Q: What is the starting design, and how does it sit on its target?

A: It is a nanobody against a bacterial KTSC domain-containing protein. All structures and outcomes here are model predictions, not experimental results.

Target: MEKYLNKSGNSGVEAYDIGLDYIKVKFKTSSLIYVYTYKIPGVREVNLMKGLAQQGLGLSTYISQHIKTNFERTE

Starting nanobody, numbered sequentially: EVQLVESGGGLVQPGGSLRLSCAASGRTSNAIQMGWYRQAPGKGRELVAGIVPRTGTTGYADSVKGRFTISRDNAKNTLYLQMNSLRPEDTAVYYCAFLILTSDGGSPSAYYYWGQGTLVTVSS

Predicted starting complex, target first:
């Protein structure tokens, strides 16, 4: 997984992994990896999450405000 | 603005090979993902192959695994699709697509830029 830059200094996101139809997110407080796919939550949401992850800013806020628990699975 | 122009399509016999090129211009250095899609007559557009530029991760549709290879040349800003062992069912218009994050109106969004397409016909 790639380390999240955490430009705000306050994000709960530790790392992420971008695939062709998914993004995986590791949070600092959990041993689980959360998998967001084009199926759940959807193409628009996942594509934006990919961009925010690469920027290192806004990913945690976007998840908490718009995605919440809408992930396909954990690993 | 981003512009994508595909080339390299044509008529080829089954078992043959073609190499598609996608010349990109404009601001593409921050592309999240790049790929090739295809659309056969009467069917929907499907992903054929993709690459994540940041990590080099690639992926392929099951129908093309082992026969097609996606690659890129950063110096030429060009995406390639090497197609080997072509079959009649590979006949389609092939499109290059780049996923790019934008910040229009202060809110970030990500969407695909598409080329015009290049026709590949596989026929005996």
């Amino acid at each position: 997984m790639e380390k999240y830059l955490n430009k705000s200094g306050n994000s709960g996101v530790e790392a992420y992994d971008i695939g062709l139809d998914y993004i995986k997110v590791k949070f600092k407080t959990s041993s689980l990896i959360y998998v967001y796919t084009y199926k759940i939550p959807g193409v628009r949401e996942v594509n934006l999450m990919k961009g925010l992850a690469q920027q290192g800013l806004g990913l945690s806020t976007y998840i908490s405000q718009h995605i919440k628990t809408n992930f396909e699975r954990t690993e | 603005e981003v512009q994508l122009v595909e080339s390299g399509g044509g008529l080829v016999q089954p078992g043959g090979s073609l190499r598609l090129s996608c010349a990109a211009s404009g601001r593409t250095s921050n592309a999240i993902q790049m790929g090739w899609y295809r659309q056969a007559p009467g069917k929907g557009r499907e992903l054929v192959a993709g690459i994540v530029p940041r990590t080099g991760t690639t992926g392929y549709a099951d129908s093309v695994k082992g026969r097609f290879t996606i690659s890129r040349d950063n110096a030429k800003n060009t995406l390639y699709l090497q197609m080997n062992s072509l079959r009649p069912e590979d006949t389609a218009v092939y499109y290059c697509a780049f996923l790019i994050l934008t910040s229009d109106g202060g809110s970030p969004s990500a969407y695909y830029y598409w080329g015009q397409g290049t026709l590949v016909t596989v026929s005996s």

The binder's CDR3 lies along the target helix spanning Asn47 to Gln55. In CDR1, Ile32 touches that helix, while Gln33 links target Lys50 and Leu20. Framework Leu47 also meets Leu20. From CDR2, Val52 rests on target Ile18 and Arg54 pairs with Glu2.

Q: Does changing binder Ser103 to Thr give the target a stronger partner?

A: Yes, a stronger one is predicted, and it becomes the running best. Neither residue at this CDR3 position keeps contact with the target, so the contacts don't explain the gain.

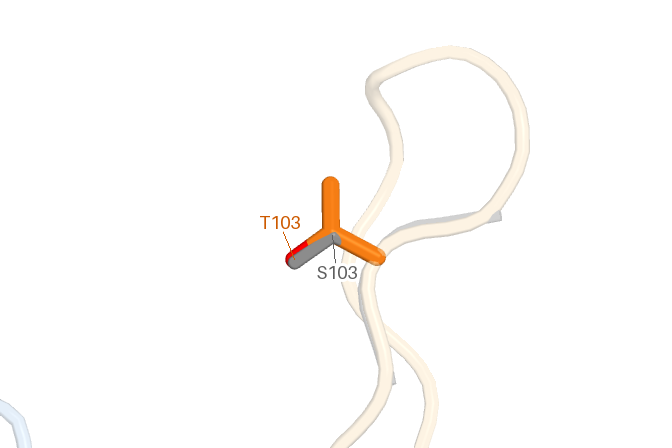
Ser103 to Thr, with no target residue near enough to draw; close-ups show old side chains gray, new ones orange and target residues blue. In every panel, a dashed line is a polar contact in that particular model; the description keeps to bonds found in a majority of the models.

Q: Is binding gained or reduced with Gly50 to Phe?

A: Predicted binding is sharply reduced. This CDR2 glycine only grazes target Leu20, and with phenylalanine no reliable pose emerges. The ring is probably too bulky for the space.

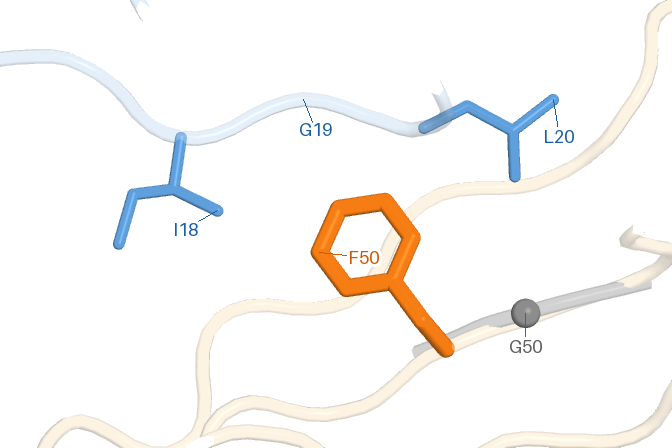
Gly50 to Phe, beside target Ile18, Gly19 and Leu20.

Q: Does Arg54 to Glu strengthen the binder's hold?

A: No, predicted binding stays roughly where it is, so arginine remains. The salt bridge to target Glu2 goes, but glutamate hydrogen-bonds to Tyr16 and still touches Gln54. The new contacts may offset the loss.

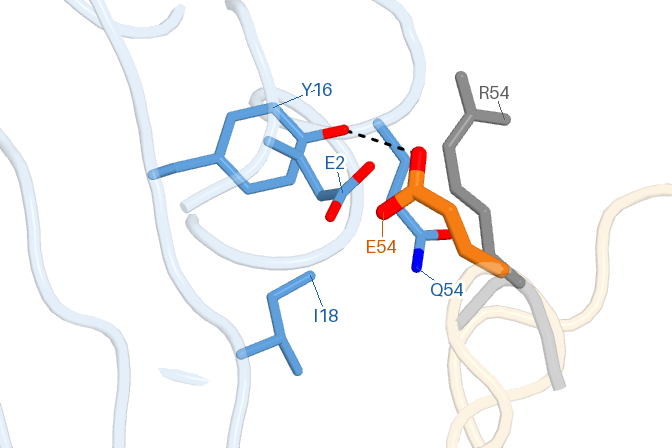
Arg54 to Glu, with target Glu2, Tyr16, Ile18 and Gln54.

Q: Can you check whether Gln33 to Arg makes a stronger partner than the running best?

A: No, the model expects a far weaker one. Glutamine hydrogen-bonds to target Lys50 and the Leu20 backbone, whereas the arginine design has no dependable placement. A longer, positive side chain may crowd the site and repel Lys50.

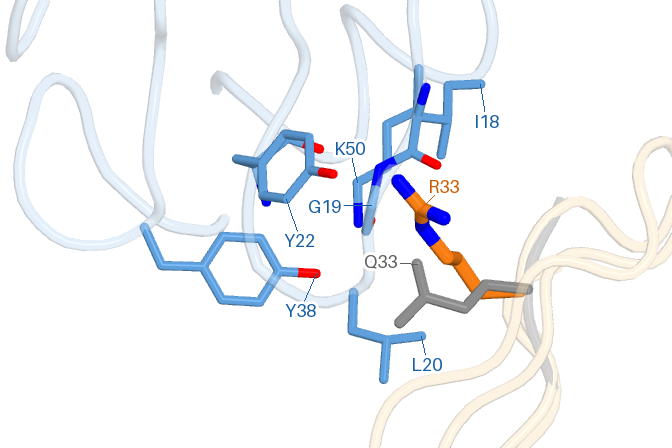
Gln33 to Arg, laid onto the earlier design's pose, near target Leu20 and Lys50.

Q: Does Thr57 to Lys gain or lose binding?

A: It gains in the prediction, and this design becomes the running best. Threonine has no lasting contact from this CDR2 position. Lysine forms a salt bridge with target Asp17 and a hydrogen bond with Tyr22, so its greater reach probably helps.

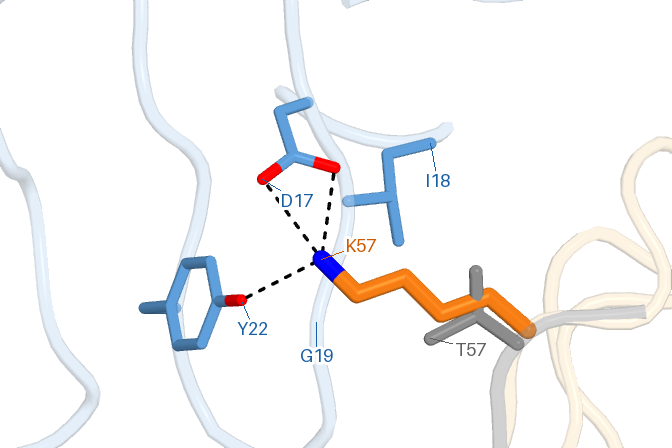
Thr57 to Lys, with target Asp17 and Tyr22.

Q: Do Val52 to Leu and Leu99 to Phe together strengthen the hold?

A: No, modelled binding gets much weaker. Val52 sits against target Ile18, and CDR3's Leu99 against Asn47. With both enlarged, no convincing pose is found. Crowding is plausible, but either replacement could be responsible.

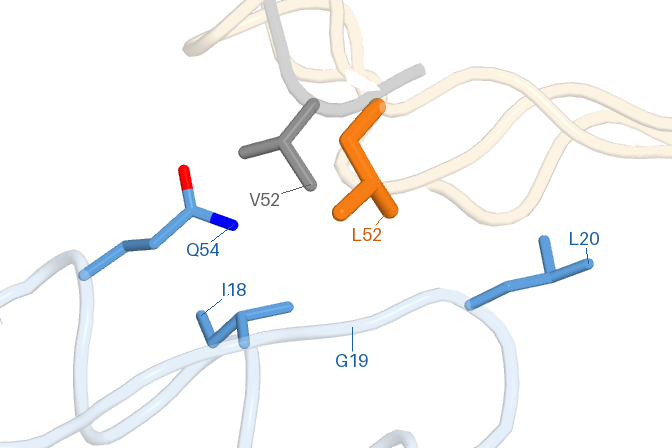
Val52 to Leu, near target Ile18, Gly19 and Leu20.

Q: With Lys57 in place, does Gln33 to Arg yield a stronger partner?

A: No, a far weaker one is again predicted. Glutamine still bonds to target Lys50 and the Leu20 backbone in the running best, and arginine again leaves the pose uncertain. Lys57 apparently cannot compensate.

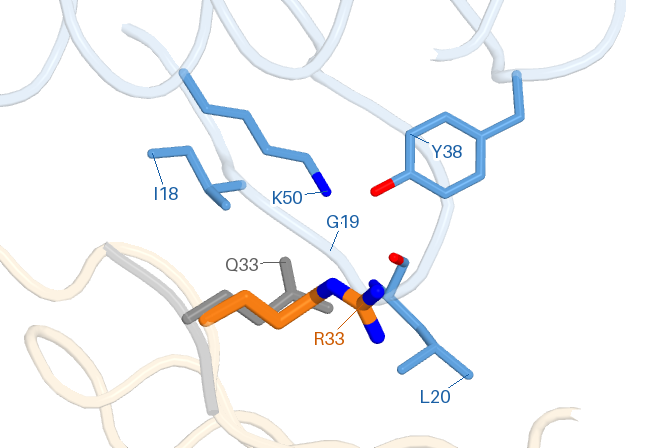
Gln33 to Arg, among target Ile18, Leu20, Tyr38 and Lys50.

Q: Is binding gained or reduced with Lys57 to Leu?

A: Neither; it is predicted to be about the same, and lysine stays. Leucine gives up the bonds to target Asp17 and Tyr22 but settles against Gly19. This suggests that reaching the target matters more here than carrying a charge.

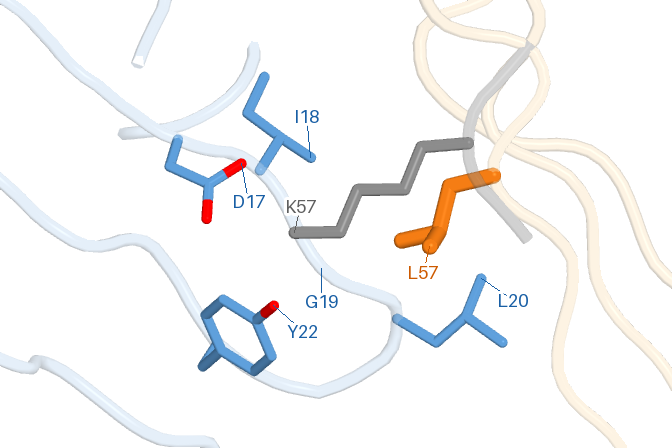
Lys57 to Leu, with target Asp17, Gly19 and Tyr22.

Q: Does Ile32 to Val tighten the binder's grip?

A: No, computed binding hardly moves, so the running best stands. Both side chains lie against target Lys50 and Gly51, so isoleucine's extra carbon seems dispensable. Binder Gln33 shifts its backbone partner from Leu20 to Gly19.

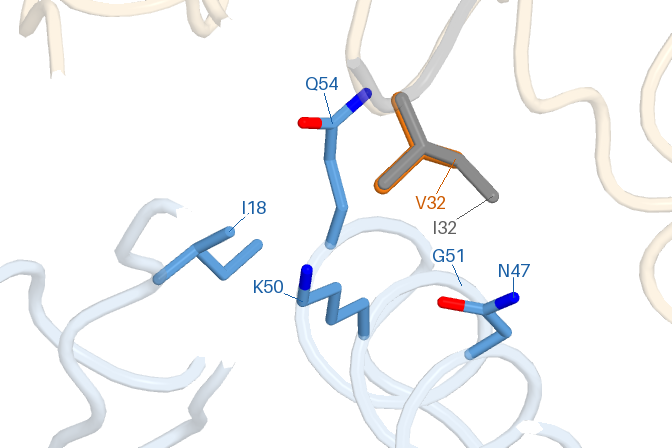
Ile32 to Val, beside target Lys50 and Gly51.

Q: Would Thr55 to Ser with Thr102 to Gly give the target a stronger partner?

A: No, an equivalent one is expected, and neither is kept. Serine loses the contact that CDR2's Thr55 makes with target Glu2, which therefore looks minor. Position 102 in CDR3 has no persistent contact either way.

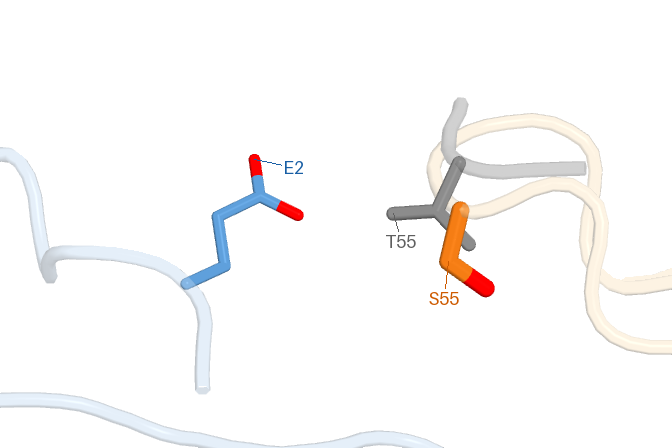
Thr55 to Ser, near target Glu2.

Q: Is binding gained or reduced with Ala31 to Gly and Ile32 to Pro?

A: Gained, the model predicts, and both join the running best. Alanine only brushes target Gln54, but now the backbones of Gly31 and neighboring Asn30 hydrogen-bond to it. Proline keeps the contacts with Lys50 and Gly51 and adds Gln54. Glycine's freedom and proline's rigidity may together fit CDR1 to the helix, though their contributions cannot be separated.

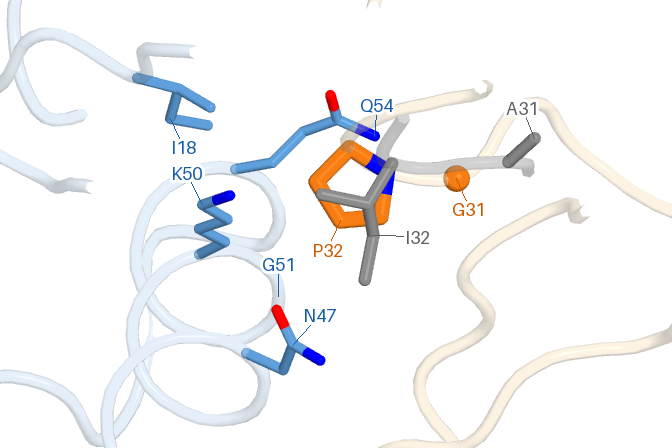
Ala31 to Gly and Ile32 to Pro, along target Lys50, Gly51 and Gln54.

Q: Does Gly50 to Asn strengthen the hold?

A: Yes, it strengthens predicted binding and is carried forward. Where glycine scarcely meets target Leu20, asparagine rests against it and hydrogen-bonds to its backbone. Binder Gln33 also gains packing against Ile18 and Lys50, and Arg54 bonds to Tyr16. A small amide seems to fill a space that cannot take phenylalanine.

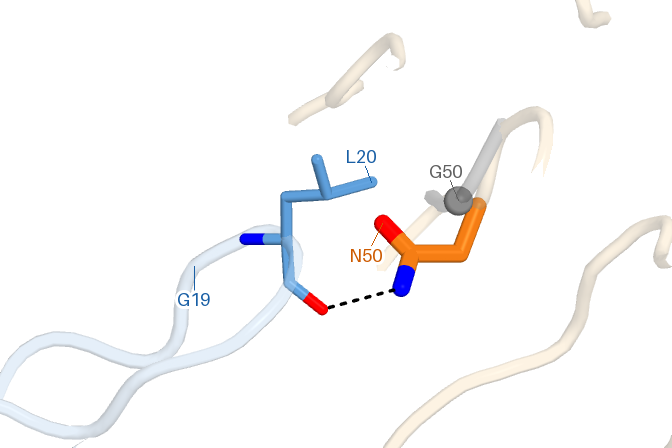
Gly50 to Asn, beside target Gly19 and Leu20.

Q: Can you check whether Pro108 to Thr makes a stronger partner?

A: No, the prediction is a much weaker one. This CDR3 proline lies against target Leu52, while threonine only skims Leu48 and Leu52. The nonpolar ring probably suits those leucines better, and may also brace the loop.

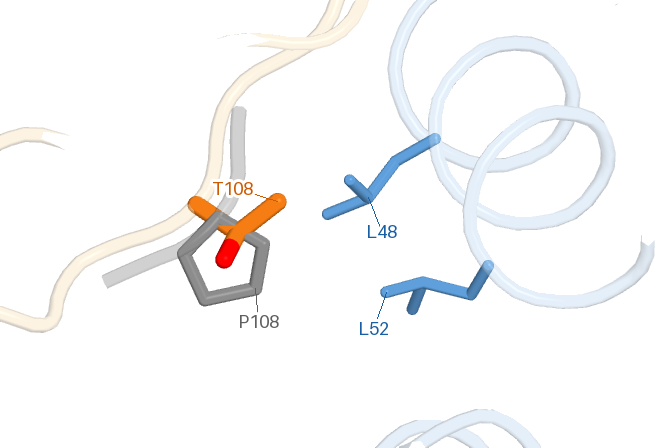
Pro108 to Thr, near target Leu48 and Leu52.

Q: Do Asn50 to Ile and Leu101 to Lys gain or lose binding?

A: They lose a great deal of predicted binding. Isoleucine touches target Gly19 and Leu20, but its side chain cannot make asparagine's hydrogen bond. Binder Gln33 also loses its Gly19 bond and its packing on Ile18 and Lys50. In CDR3, lysine keeps leucine's contacts with Gly51 and Gln55 and adds a hydrogen bond to Gln55. The disruption around position 50 is suggestive, but neither replacement is isolated.

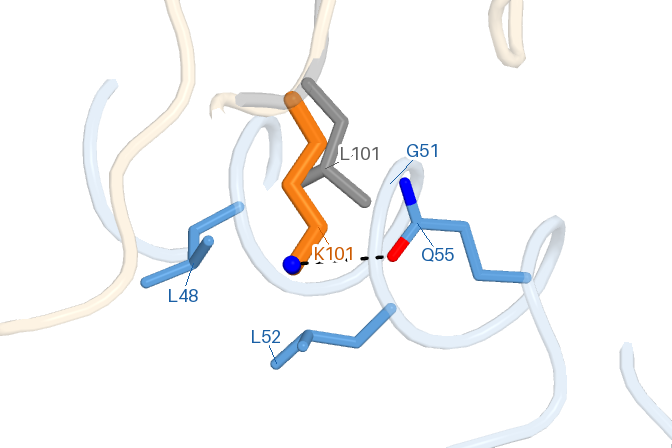
Leu101 to Lys, with target Gly51 and Gln55.

Q: Do Asn50 to Gln and Leu99 to Ala strengthen the hold?

A: No, computed binding gets far weaker, with no trustworthy pose. Glutamine may be too long to bond to target Leu20 as asparagine does, and alanine too short to reach Asn47 as leucine does. Either or both could matter.

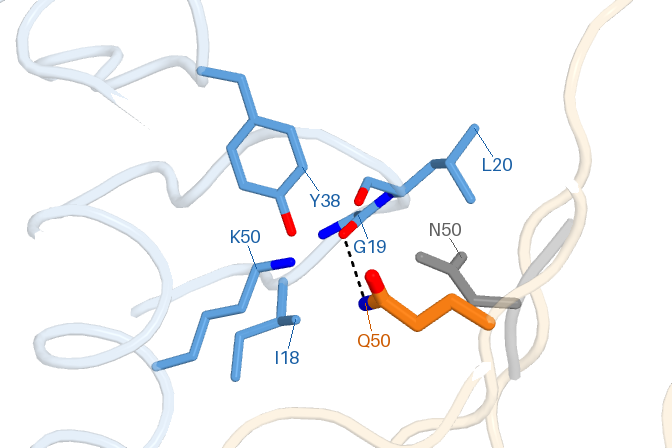
Asn50 to Gln, near target Gly19, Leu20 and Tyr38.

Q: Does Val52 to Pro give the target a stronger partner?

A: No, a far weaker one is expected. Valine leans on target Ile18, while the proline design finds no settled placement. Proline restricts the backbone and removes its amide hydrogen, which may distort CDR2.

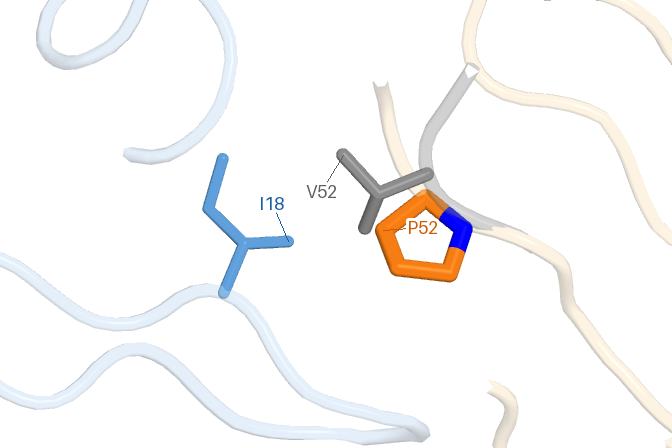
Val52 to Pro, laid onto the earlier design's pose, beside target Ile18.

Q: Is binding gained or reduced with Gly59 to Gln?

A: Greatly reduced, the model predicts. Glutamine presses on target Leu20, which this CDR2 glycine hardly touches. But binder Pro32 loses Gly51, and Gln33 loses Ile18 and swaps its Gly19 bond for one to Leu20. The added bulk may nudge the binder out of place.

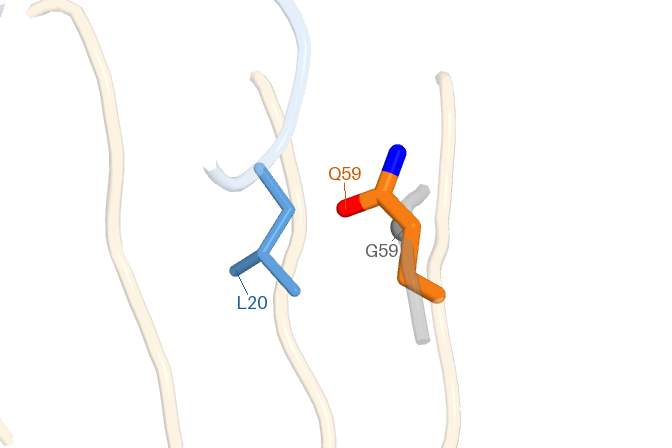
Gln replacing Gly59, beside target Leu20.

Q: Does Leu101 to Phe strengthen the binder's hold?

A: No, predicted binding stays about level, and leucine is kept. The ring retains target Gly51 and Gln55 and also reaches Leu48 and Leu52. However, binder Gly31 loses its bond to Gln54 and Pro32 its contact with Gly51, which may cancel the benefit.

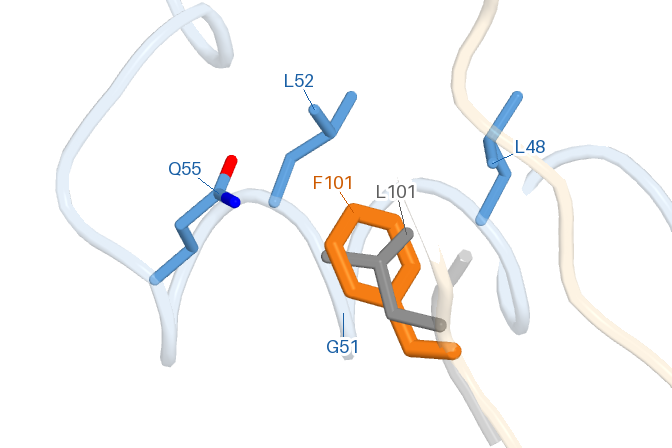
Leu101 to Phe, with target Leu48, Gly51, Leu52 and Gln55.

Q: Which design is best overall?

A: The one combining Ser103 to Thr, Thr57 to Lys, Ala31 to Gly, Ile32 to Pro and Gly50 to Asn. It is predicted to bind far better than the start, and its interface is modelled with confidence.

Final sequence: EVQLVESGGGLVQPGGSLRLSCAASGRTSNGPQMGWYRQAPGKGRELVANIVPRTGKTGYADSVKGRFTISRDNAKNTLYLQMNSLRPEDTAVYYCAFLILTTDGGSPSAYYYWGQGTLVTVSS

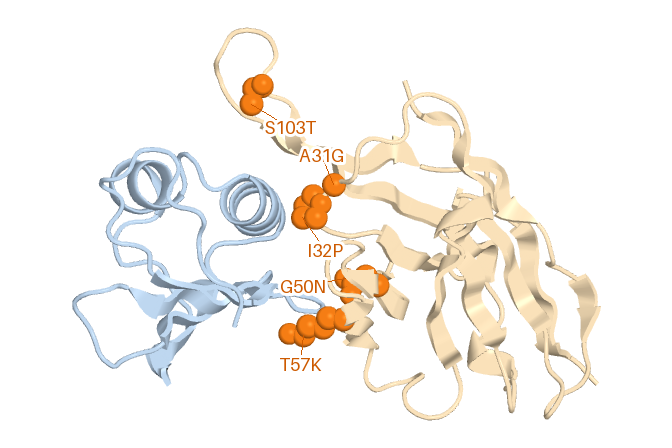
The final complex, with the target pale blue, the binder pale orange and side chains that differ from the start as orange spheres.

Q: What does this target want from a binder?

A: Around target Ile18 to Leu20, the predictions favor a close fit and amides that bond to backbone: binder Gln33, which also reaches Lys50, and Asn50. Val52 and Leu47 supply nonpolar packing there. Position 57 favors a side chain long enough to reach the target, with lysine and leucine doing about equally well.

Along the helix, they favor Gly31 with Pro32, presenting CDR1's backbone to target Gln54, and Pro108 against Leu52. Leucine or phenylalanine serves at 101. Leu99 covers Asn47, though it is never replaced alone. Position 54 accepts arginine or glutamate, and Thr103 is favored for reasons the contacts don't show.

The predictions argue against arginine at 33, phenylalanine at 50, proline at 52, glutamine at 59 and threonine at 108. An added contact is no guarantee of a gain, especially when neighboring residues lose theirs.